Side-chain replacements in a minibinder against a DUF4442 domain-containing protein

A leucine on one of the target's helices sat at the heart of this site, with side chains from both helices of the binder gathered around it. The target was a DUF4442 domain-containing protein from Alphaproteobacteria, and its partner was a 66-residue minibinder. All structures and changes in binding described here were computed, not measured.

Target sequence: MSIYKMIRDHMDKSVPFAKVTGVELVEVSPQRGVAALKKRPEVENHIQTMHAGAMFTLGEAASGAALGGVLGDQLLAARPVAADASIKYLKTGKTDLTATAVANRDAEAIRQELADVGKVVFDINVAIADAEGVTVAEMVVNWHVKKTG

Starting binder sequence: SRKMTDAEEASLYALLAEQRALKERKKEALRSAGKGSAALDEVEENYEFALTMIEGFLEERRRRKQ

Structure prediction before any mutation:
């Protein structure tokens, strides 16, 4: 029934690098995007905690999920581009990790601006948390979206 | 993973056709203006995300019908 479930299912399968790292999309909705990464040797660093690059990849995937949630069906006639991203590594990742991404602006306002102006710019803020709910990294991704037409 | 209705599928085919037509019209305008392959490639890139998403939704529908 939901366009958001269709987006989640497609995006979860369609990014080869995320598949190689093992990132899974958990949720696509107007309120947030959620992705998860299980801890395993292939995504660990030399001291057997989660690799910084794997955390970045996890957060980026959650940001894309949030973008899909915000845009919904507009995604099918848009060109989204991540213009920049920053990450702060706050603590070591010692467990499976979950990334939760939320846009910095109201989703309806973003959708309206894209429709009315043909382009919109906004940030998505990502919190990456461990199995105890402790935030181990934070990201900001700046998205530029244009209509194709 | 939920089933797409016949009406939703028809809407996706219509949207796919619309996006392809817009892309080809922009490419033709550039060709008529004497632009080279780099400009045409940029148009392809501008539509790639949307086309890939629509095609992906339709491909998933076809797999579930089999």
């Amino acid at each position: 029934m939901s366009i958001y479930k269709m987006i989640r299912d497609h995006m979860d399968k369609s990014v080869p690098f995320a598949k190689v790292t093992g990132v899974e999309l958990v949720e696509v909705s107007p309120q947030r995007g959620v992705a998860a990464l299980k801890k395993r040797p292939e995504v660990e660093n030399h001291i057997q905690t989660m690799h910084a690059g794997a955390m970045f990849t996890l957060g980026e995937a959650a940001s894309g999920a949030a973008l899909g949630g915000v845009l919904g069906d507009q995604l099918l006639a848009a060109r989204p581009v991540a213009a920049d991203a920053s990450i702060k590594y706050l603590k070591t990742g010692k467990t499976d990790l979950t990334a939760t991404a939320v846009a910095n602006r109201d989703a309806e306002a973003i959708r309206q601006e894209l429709a009315d102006v043909g382009k919109v710019v906004f940030d998505i803020n990502v919190a990456i948390a461990d199995a105890e709910g402790v935030t181990v990294a934070e990201m900001v991704v700046n998205w530029h979206v244009k209509k194709t037409g | 993973s939920r089933k797409m209705t016949d009406a939703e599928e028809a809407s996706l085919y219509a949207l796919l056709a619309e996006q392809r037509a817009l892309k080809e019209r922009k490419k033709e305008a550039l060709r008529s203006a004497g632009k080279g392959s780099a400009a045409l490639d940029e148009v392809e890139e501008n539509y790639e995300f949307a086309l890939t998403m629509i095609e992906g939704f339709l491909e998933e529908r076809r797999r579930r019908k089999q």

That leucine was target Leu76, and in the starting model it met binder Leu15, Ala50, Ile54 and Phe57. The binder's second helix ran from target Arg79 and Pro80, past Leu75, to the target's N-terminal helix, which carries Ile3, Met6, Ile7 and His10. Binder Gln19, Lys26 and Tyr47 made hydrogen bonds to Thr148 in the target's C-terminal tail. Each step was made on the current lead, the best design up to that point, and compared with it.

1. Following K26S+F49L, the binder was predicted to bind much more weakly, and the starting design remained the current lead. Binder Lys26, on the first helix, had hydrogen-bonded to the backbone of target Thr148, while Phe49, on the second, had rested against target Leu75 and Pro80. The variant could not be placed reliably on the target. Serine lacks lysine's reach and leucine lacks the flat ring that suits a proline, so either replacement could have been responsible.

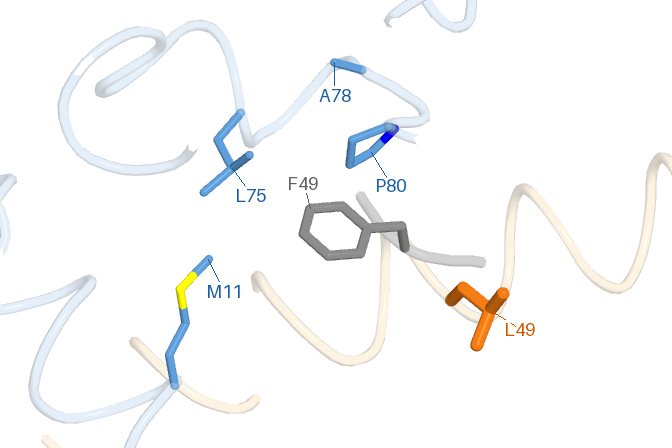
F49L laid onto the earlier design's pose near target Leu75 and Pro80, with the old side chain in gray, the new one in orange and target residues in blue. Throughout, dashed lines are the polar contacts of just the one model drawn; the text goes by what most predictions agree on, which may be fewer bonds.

2. For Y47L+E60Y, computed binding was far lower, and the pair was dropped. On the binder's second helix, Tyr47 had lain against target Thr148 and hydrogen-bonded to its backbone, and Glu60 had formed a salt bridge with target Lys13. The replacements removed a ring at one end of the interface and a charge at the other. With no dependable model of the new complex, I could not separate their effects.

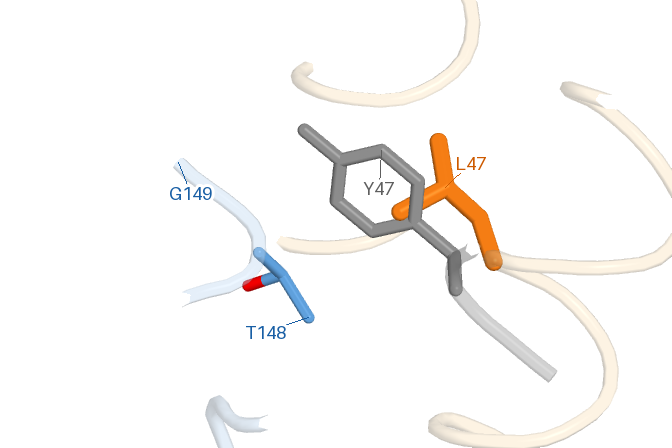
Y47L superimposed on the earlier pose, beside target Thr148 and Gly149.

3. Our calculations indicated that E9D strongly disfavored complex formation, so it was not kept. Binder Glu9, in the first helix, had no persistent contact with the target, yet the variant had no well-defined binding mode. The contacts did not explain this. Aspartate is a poorer helix former than glutamate, so an effect on the binder's own fold was one possibility.

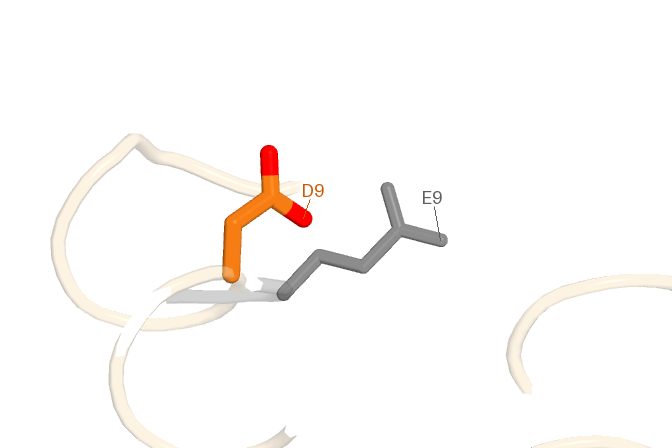
E9D laid onto the earlier pose, with no target residue near enough to be drawn.

4. The predicted change in binding for E60M was an increase, and this variant became the current lead. Binder position 60 gave up its salt bridge with target Lys13, and the methionine settled against Met6, Asp9 and His10 on the target's N-terminal helix. Binder Arg64 also gained a contact with target Met1. I inferred that a flexible, nonpolar side chain covering this helix face was worth more than an ion pair that had to compete with water.

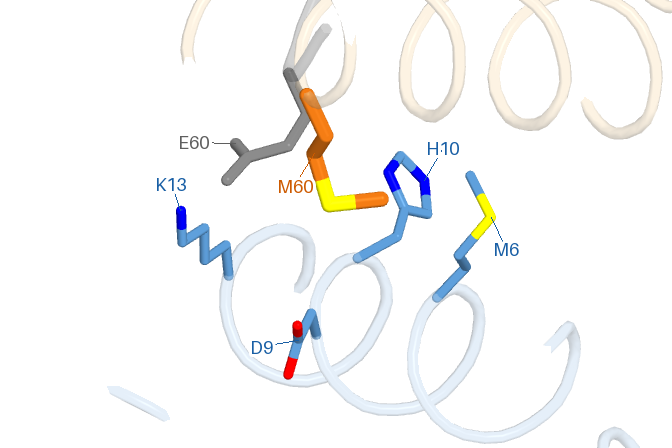
E60M with target Met6, Asp9, His10 and Lys13.

5. As I read the prediction, F57W was a large loss for binding, and the phenylalanine stayed. Binder Phe57 had reached from the second helix to target Ile3, Met6, Ile7, His10 and Leu76, bridging the N-terminal helix and the central leucine. The tryptophan variant gave no trustworthy arrangement of the two chains. Tryptophan is also aromatic and largely nonpolar, which suggested that the larger ring was a poor match for the space.

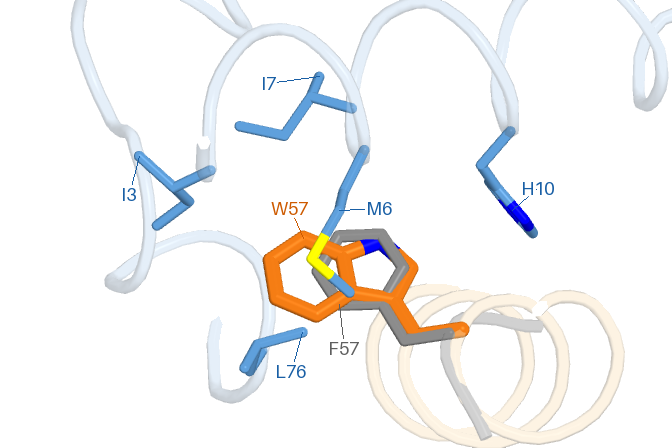
F57W among target Ile3, Met6, Ile7, His10 and Leu76.

6. After F57Q, the binder was expected to bind far more loosely, and the current lead was unchanged. No reliable contacts could be assigned in place of those the ring had made with the target's N-terminal helix and Leu76. Glutamine would bring a polar amide into mostly hydrophobic surroundings. Taken with the tryptophan result, this suggested that binder position 57 depended on both the shape and the nonpolar character of phenylalanine.

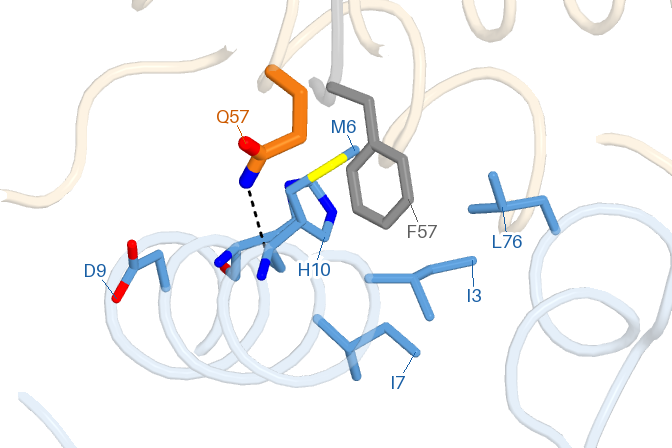
F57Q with target Ile3, Met6, Ile7, Asp9, His10 and Leu76.

7. Following N46H+R64Y, the binder was modelled as binding about as strongly as before, and the pair was not adopted. Binder Asn46 had touched and hydrogen-bonded to target Arg79; the histidine instead bonded to the backbone of target Lys147 and Thr148 and leaned on the threonine. Binder Arg64 had contacted target Met1 and paired with Asp9, though close to the like charge of Lys5, whereas the tyrosine only grazed Asp9. Gains and losses may have cancelled, or neither position contributed much.

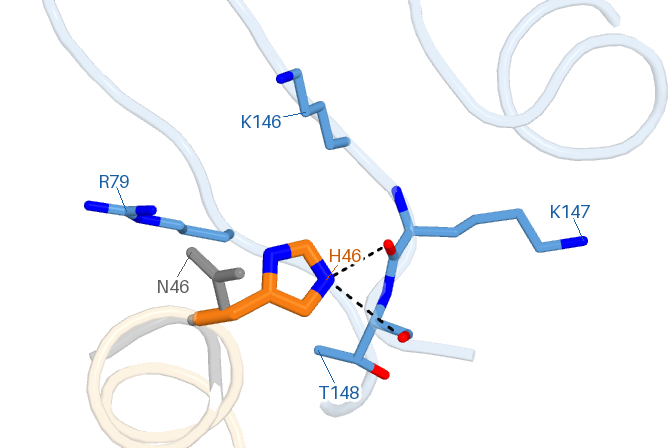
N46H with target Arg79, Lys146, Lys147 and Thr148.

8. For Y47F, predicted binding was higher, and the replacement joined E60M in the current lead. Removing the hydroxyl from binder Tyr47 cost the hydrogen bond to the backbone of target Thr148, but the ring still lay against that residue. The ring therefore seemed to be the useful part. A hydroxyl must shed water to bond at an interface, and this one may not have repaid the cost, although the contacts alone did not account for the gain.

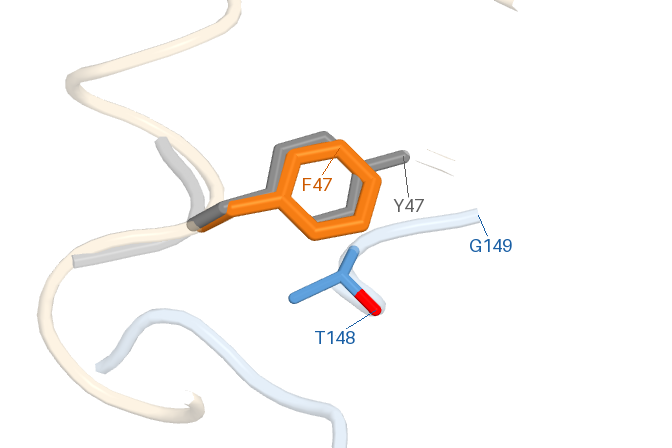
Y47F beside target Thr148 and Gly149.

9. Our calculations indicated that K26Y+F57Y heavily disfavored the complex, and both replacements were discarded. In the current lead, binder Lys26 rested on target Gly149, and Phe57 sat between the target's N-terminal helix and Leu76. The variant's position on the target was uncertain. A hydroxyl pushed into that nonpolar patch would fit the earlier sensitivity of position 57, but the bulky ring at position 26 could also have contributed.

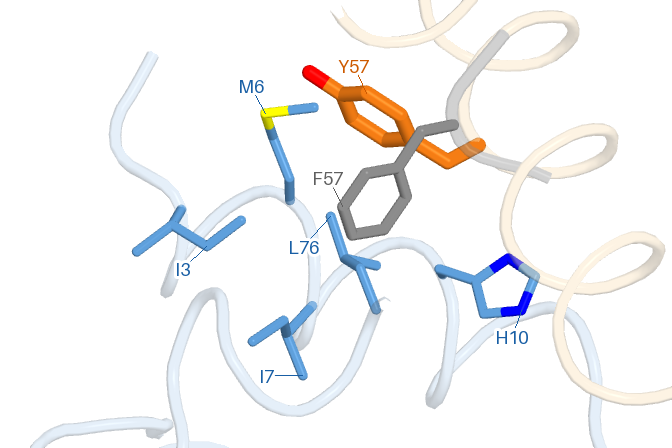
F57Y overlaid on the earlier pose, among target Ile3, Met6, Ile7, His10 and Leu76.

10. The computed change in binding for N46D+R64M was essentially none, so the current lead stood. Binder Asp46 formed a salt bridge with target Arg79 where asparagine had made a hydrogen bond, and Met64 touched target Met1 as arginine had. Binder Lys26 also exchanged its contact with target Gly149 for a hydrogen bond to the Thr148 backbone. The new charge pair brought no evident net benefit, perhaps because the neutral hydrogen bond already served Arg79 adequately.

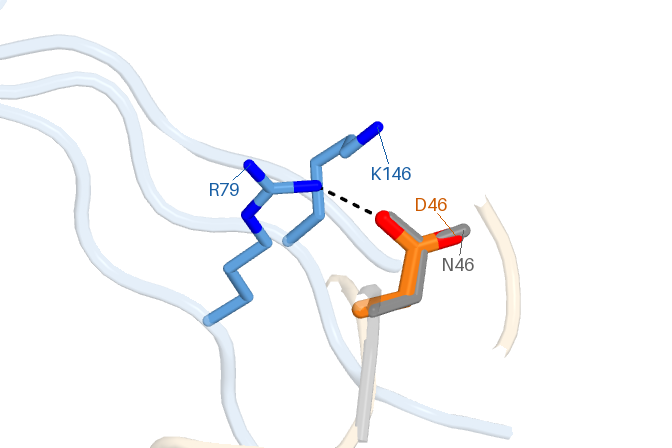
N46D near target Arg79 and Lys146.

11. To my eye, M53E+I54V was a severe loss for predicted binding, and it went no further. In the middle of the binder's second helix, Met53 had covered target Ile7, His10, Leu75 and Leu76, and Ile54 had pressed against Leu76. No convincing complex emerged for the variant. Burying a carboxylate among those side chains would be costly, and I suspected the glutamate most, but valine also removed a carbon beside the central leucine and neither replacement was tested alone.

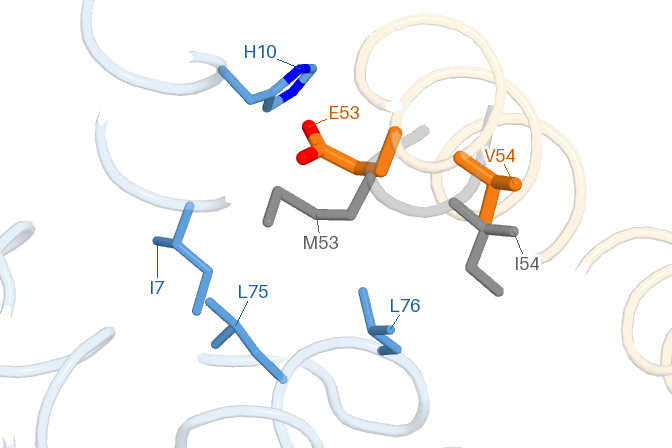
M53E+I54V laid onto the earlier pose, with target Ile7, His10, Leu75 and Leu76.

12. After L15A+I54F, the binder was expected to hold the target much more loosely, and the pair was rejected. Binder Leu15 and Ile54 had approached target Leu76 from the first and second helices respectively, and the variant could not be positioned with any certainty. Shrinking one side chain while enlarging the other apparently did not preserve the fit. Alanine may have left a gap, the rigid ring may have crowded the target leucine, or both.

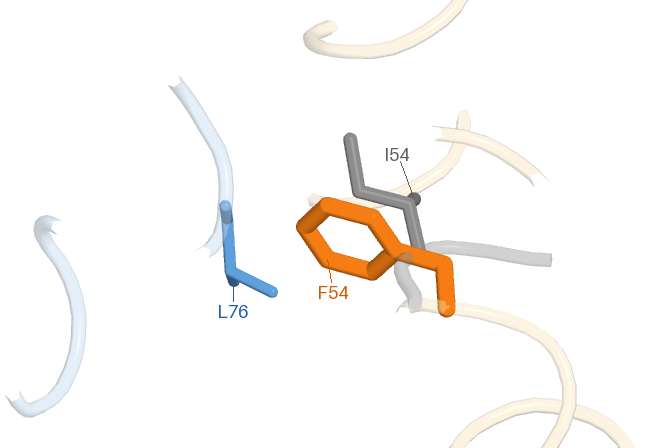
I54F superimposed on the earlier pose, next to target Leu76.

13. Following A50L, the binder was predicted to bind far more weakly, so alanine was retained. The methyl group of binder Ala50 had sat directly against target Leu76 and Ala77, and the leucine variant had no dependable placement. I inferred that the second helix passed too close to the target here to admit a larger side chain. Extra hydrophobic surface helps only where there is room for it.

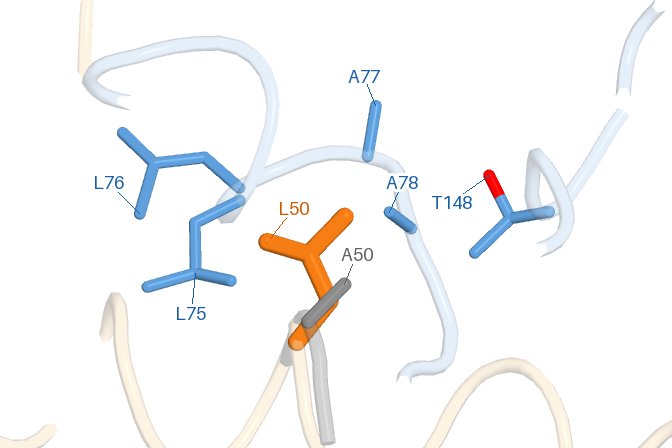
A50L overlaid on the earlier pose, with target Leu75, Leu76, Ala77, Ala78 and Thr148.

14. For L15V, modelled binding was roughly steady, and the current lead kept its leucine. Binder Leu15 had nestled against target Leu76, whereas the shorter valine hardly reached it. Close contact from the first helix thus seemed dispensable at this spot. That made I54F the likelier culprit in step 12, though alanine is a deeper cut than valine and could not be cleared.

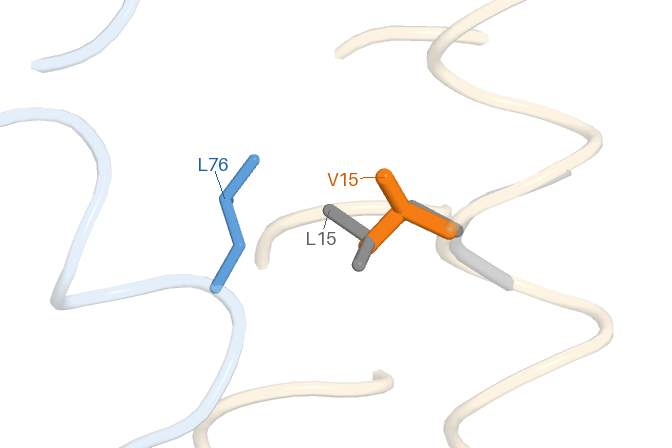
L15V beside target Leu76.

15. Our calculations indicated that F49I weighed heavily against complex formation, and it was set aside. The ring of binder Phe49 had spanned target Leu75 and Pro80, and with isoleucine the binding mode was unresolved. Isoleucine is hydrophobic too, but it is shorter and branches next to the backbone, so it probably could not cover the same surface. Loss of this ring might also have been enough to explain step 1.

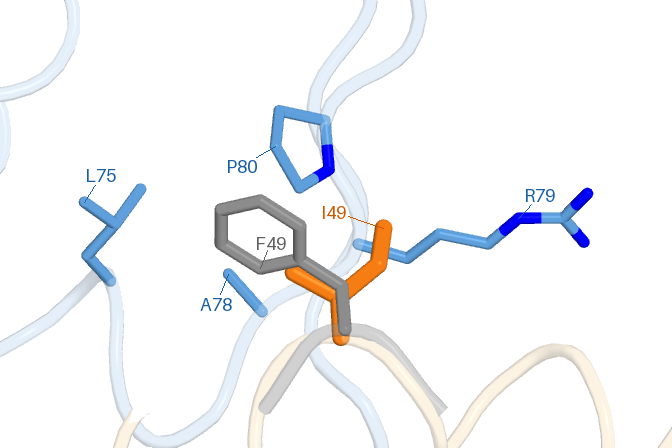
F49I laid onto the earlier pose, near target Leu75, Ala78, Arg79 and Pro80.

16. The predicted effect of R2E+R64Q on binding was an increase, and both replacements entered the current lead. In the binder's N-terminal loop, Arg2 had only brushed target Met1, while the glutamate formed a salt bridge with target Lys5. Binder Gln64 kept just a trace of the contact that arginine had made with target Met1. The new ion pair was a plausible cause, as was having less positive charge near target Lys5, but neither replacement could be credited alone.

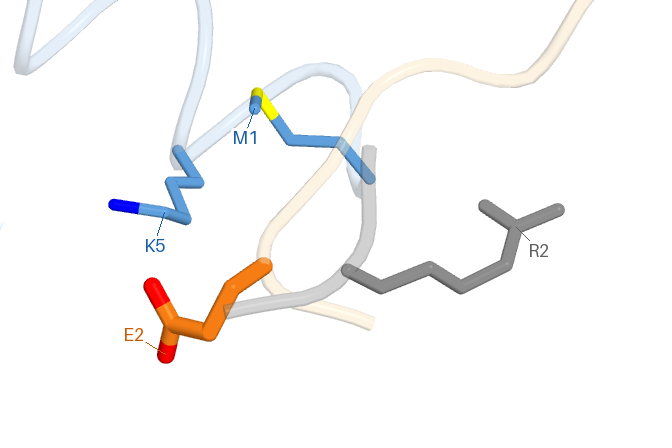
R2E with target Met1 and Lys5.

17. The way I saw it, M4L+A50L was a large loss for computed binding, and neither replacement was kept. Binder Met4, in the N-terminal loop, had made only glancing contact with target Met1 and Met6, while Ala50 lay snugly on target Leu76 and Ala77. The variant gave no credible bound arrangement. A50L had been very damaging alone, so crowding at position 50 was a sufficient explanation, and the effect of M4L remained unknown.

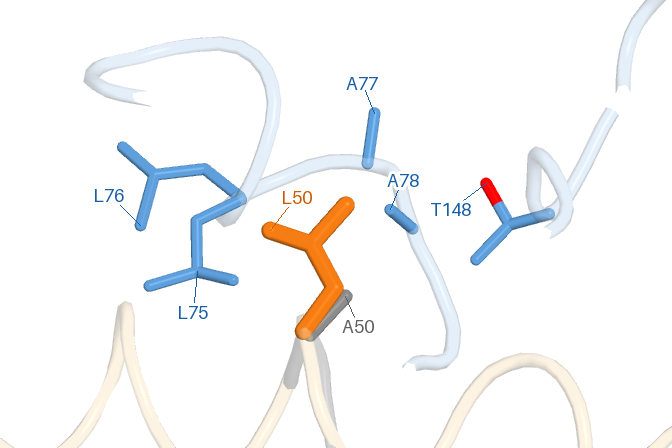
A50L from this pair superimposed on the earlier pose, with target Leu75, Leu76, Ala77, Ala78 and Thr148.

The best design overall came from step 16 and carried R2E+Y47F+E60M+R64Q. It was predicted to bind far better than the start, and its interface was modelled with confidence.

Final binder sequence: SEKMTDAEEASLYALLAEQRALKERKKEALRSAGKGSAALDEVEENFEFALTMIEGFLEMRRRQKQ

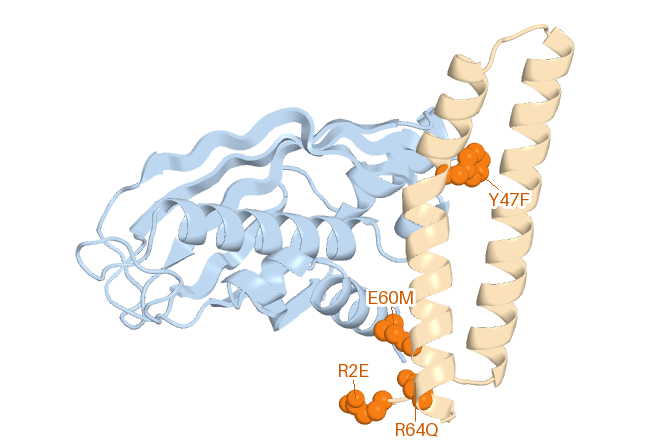
The whole final complex, with the target in pale blue, the binder in pale orange and the side chains that differ from the start as orange spheres.

The predictions favored a closely fitted, nonpolar face on the binder's second helix. That meant phenylalanine at 49 over target Leu75 and Pro80, a small alanine at 50 against target Leu76 and Ala77, and phenylalanine at 57 between Leu76 and the target's N-terminal helix. Binder Met53 and Ile54 belonged to the same face and appeared worth keeping, although they were changed only in paired replacements. At either end, nonpolar packing was preferred to the original polar bond, with binder Phe47 on target Thr148 and binder Met60 on target Met6, Asp9 and His10.

The margins were more forgiving. Binder position 15 accepted valine, and, within paired replacements, position 46 accepted histidine or aspartate and position 64 several neutral residues. Glutamate at binder position 2, facing target Lys5, was favored together with glutamine at 64. The predictions argued against bulk at binder position 50, an aliphatic side chain at 49, a larger or more polar one at 57 and, less certainly, a charge at 53. They also disfavored aspartate at binder position 9, even though that position had made no lasting contact with the target.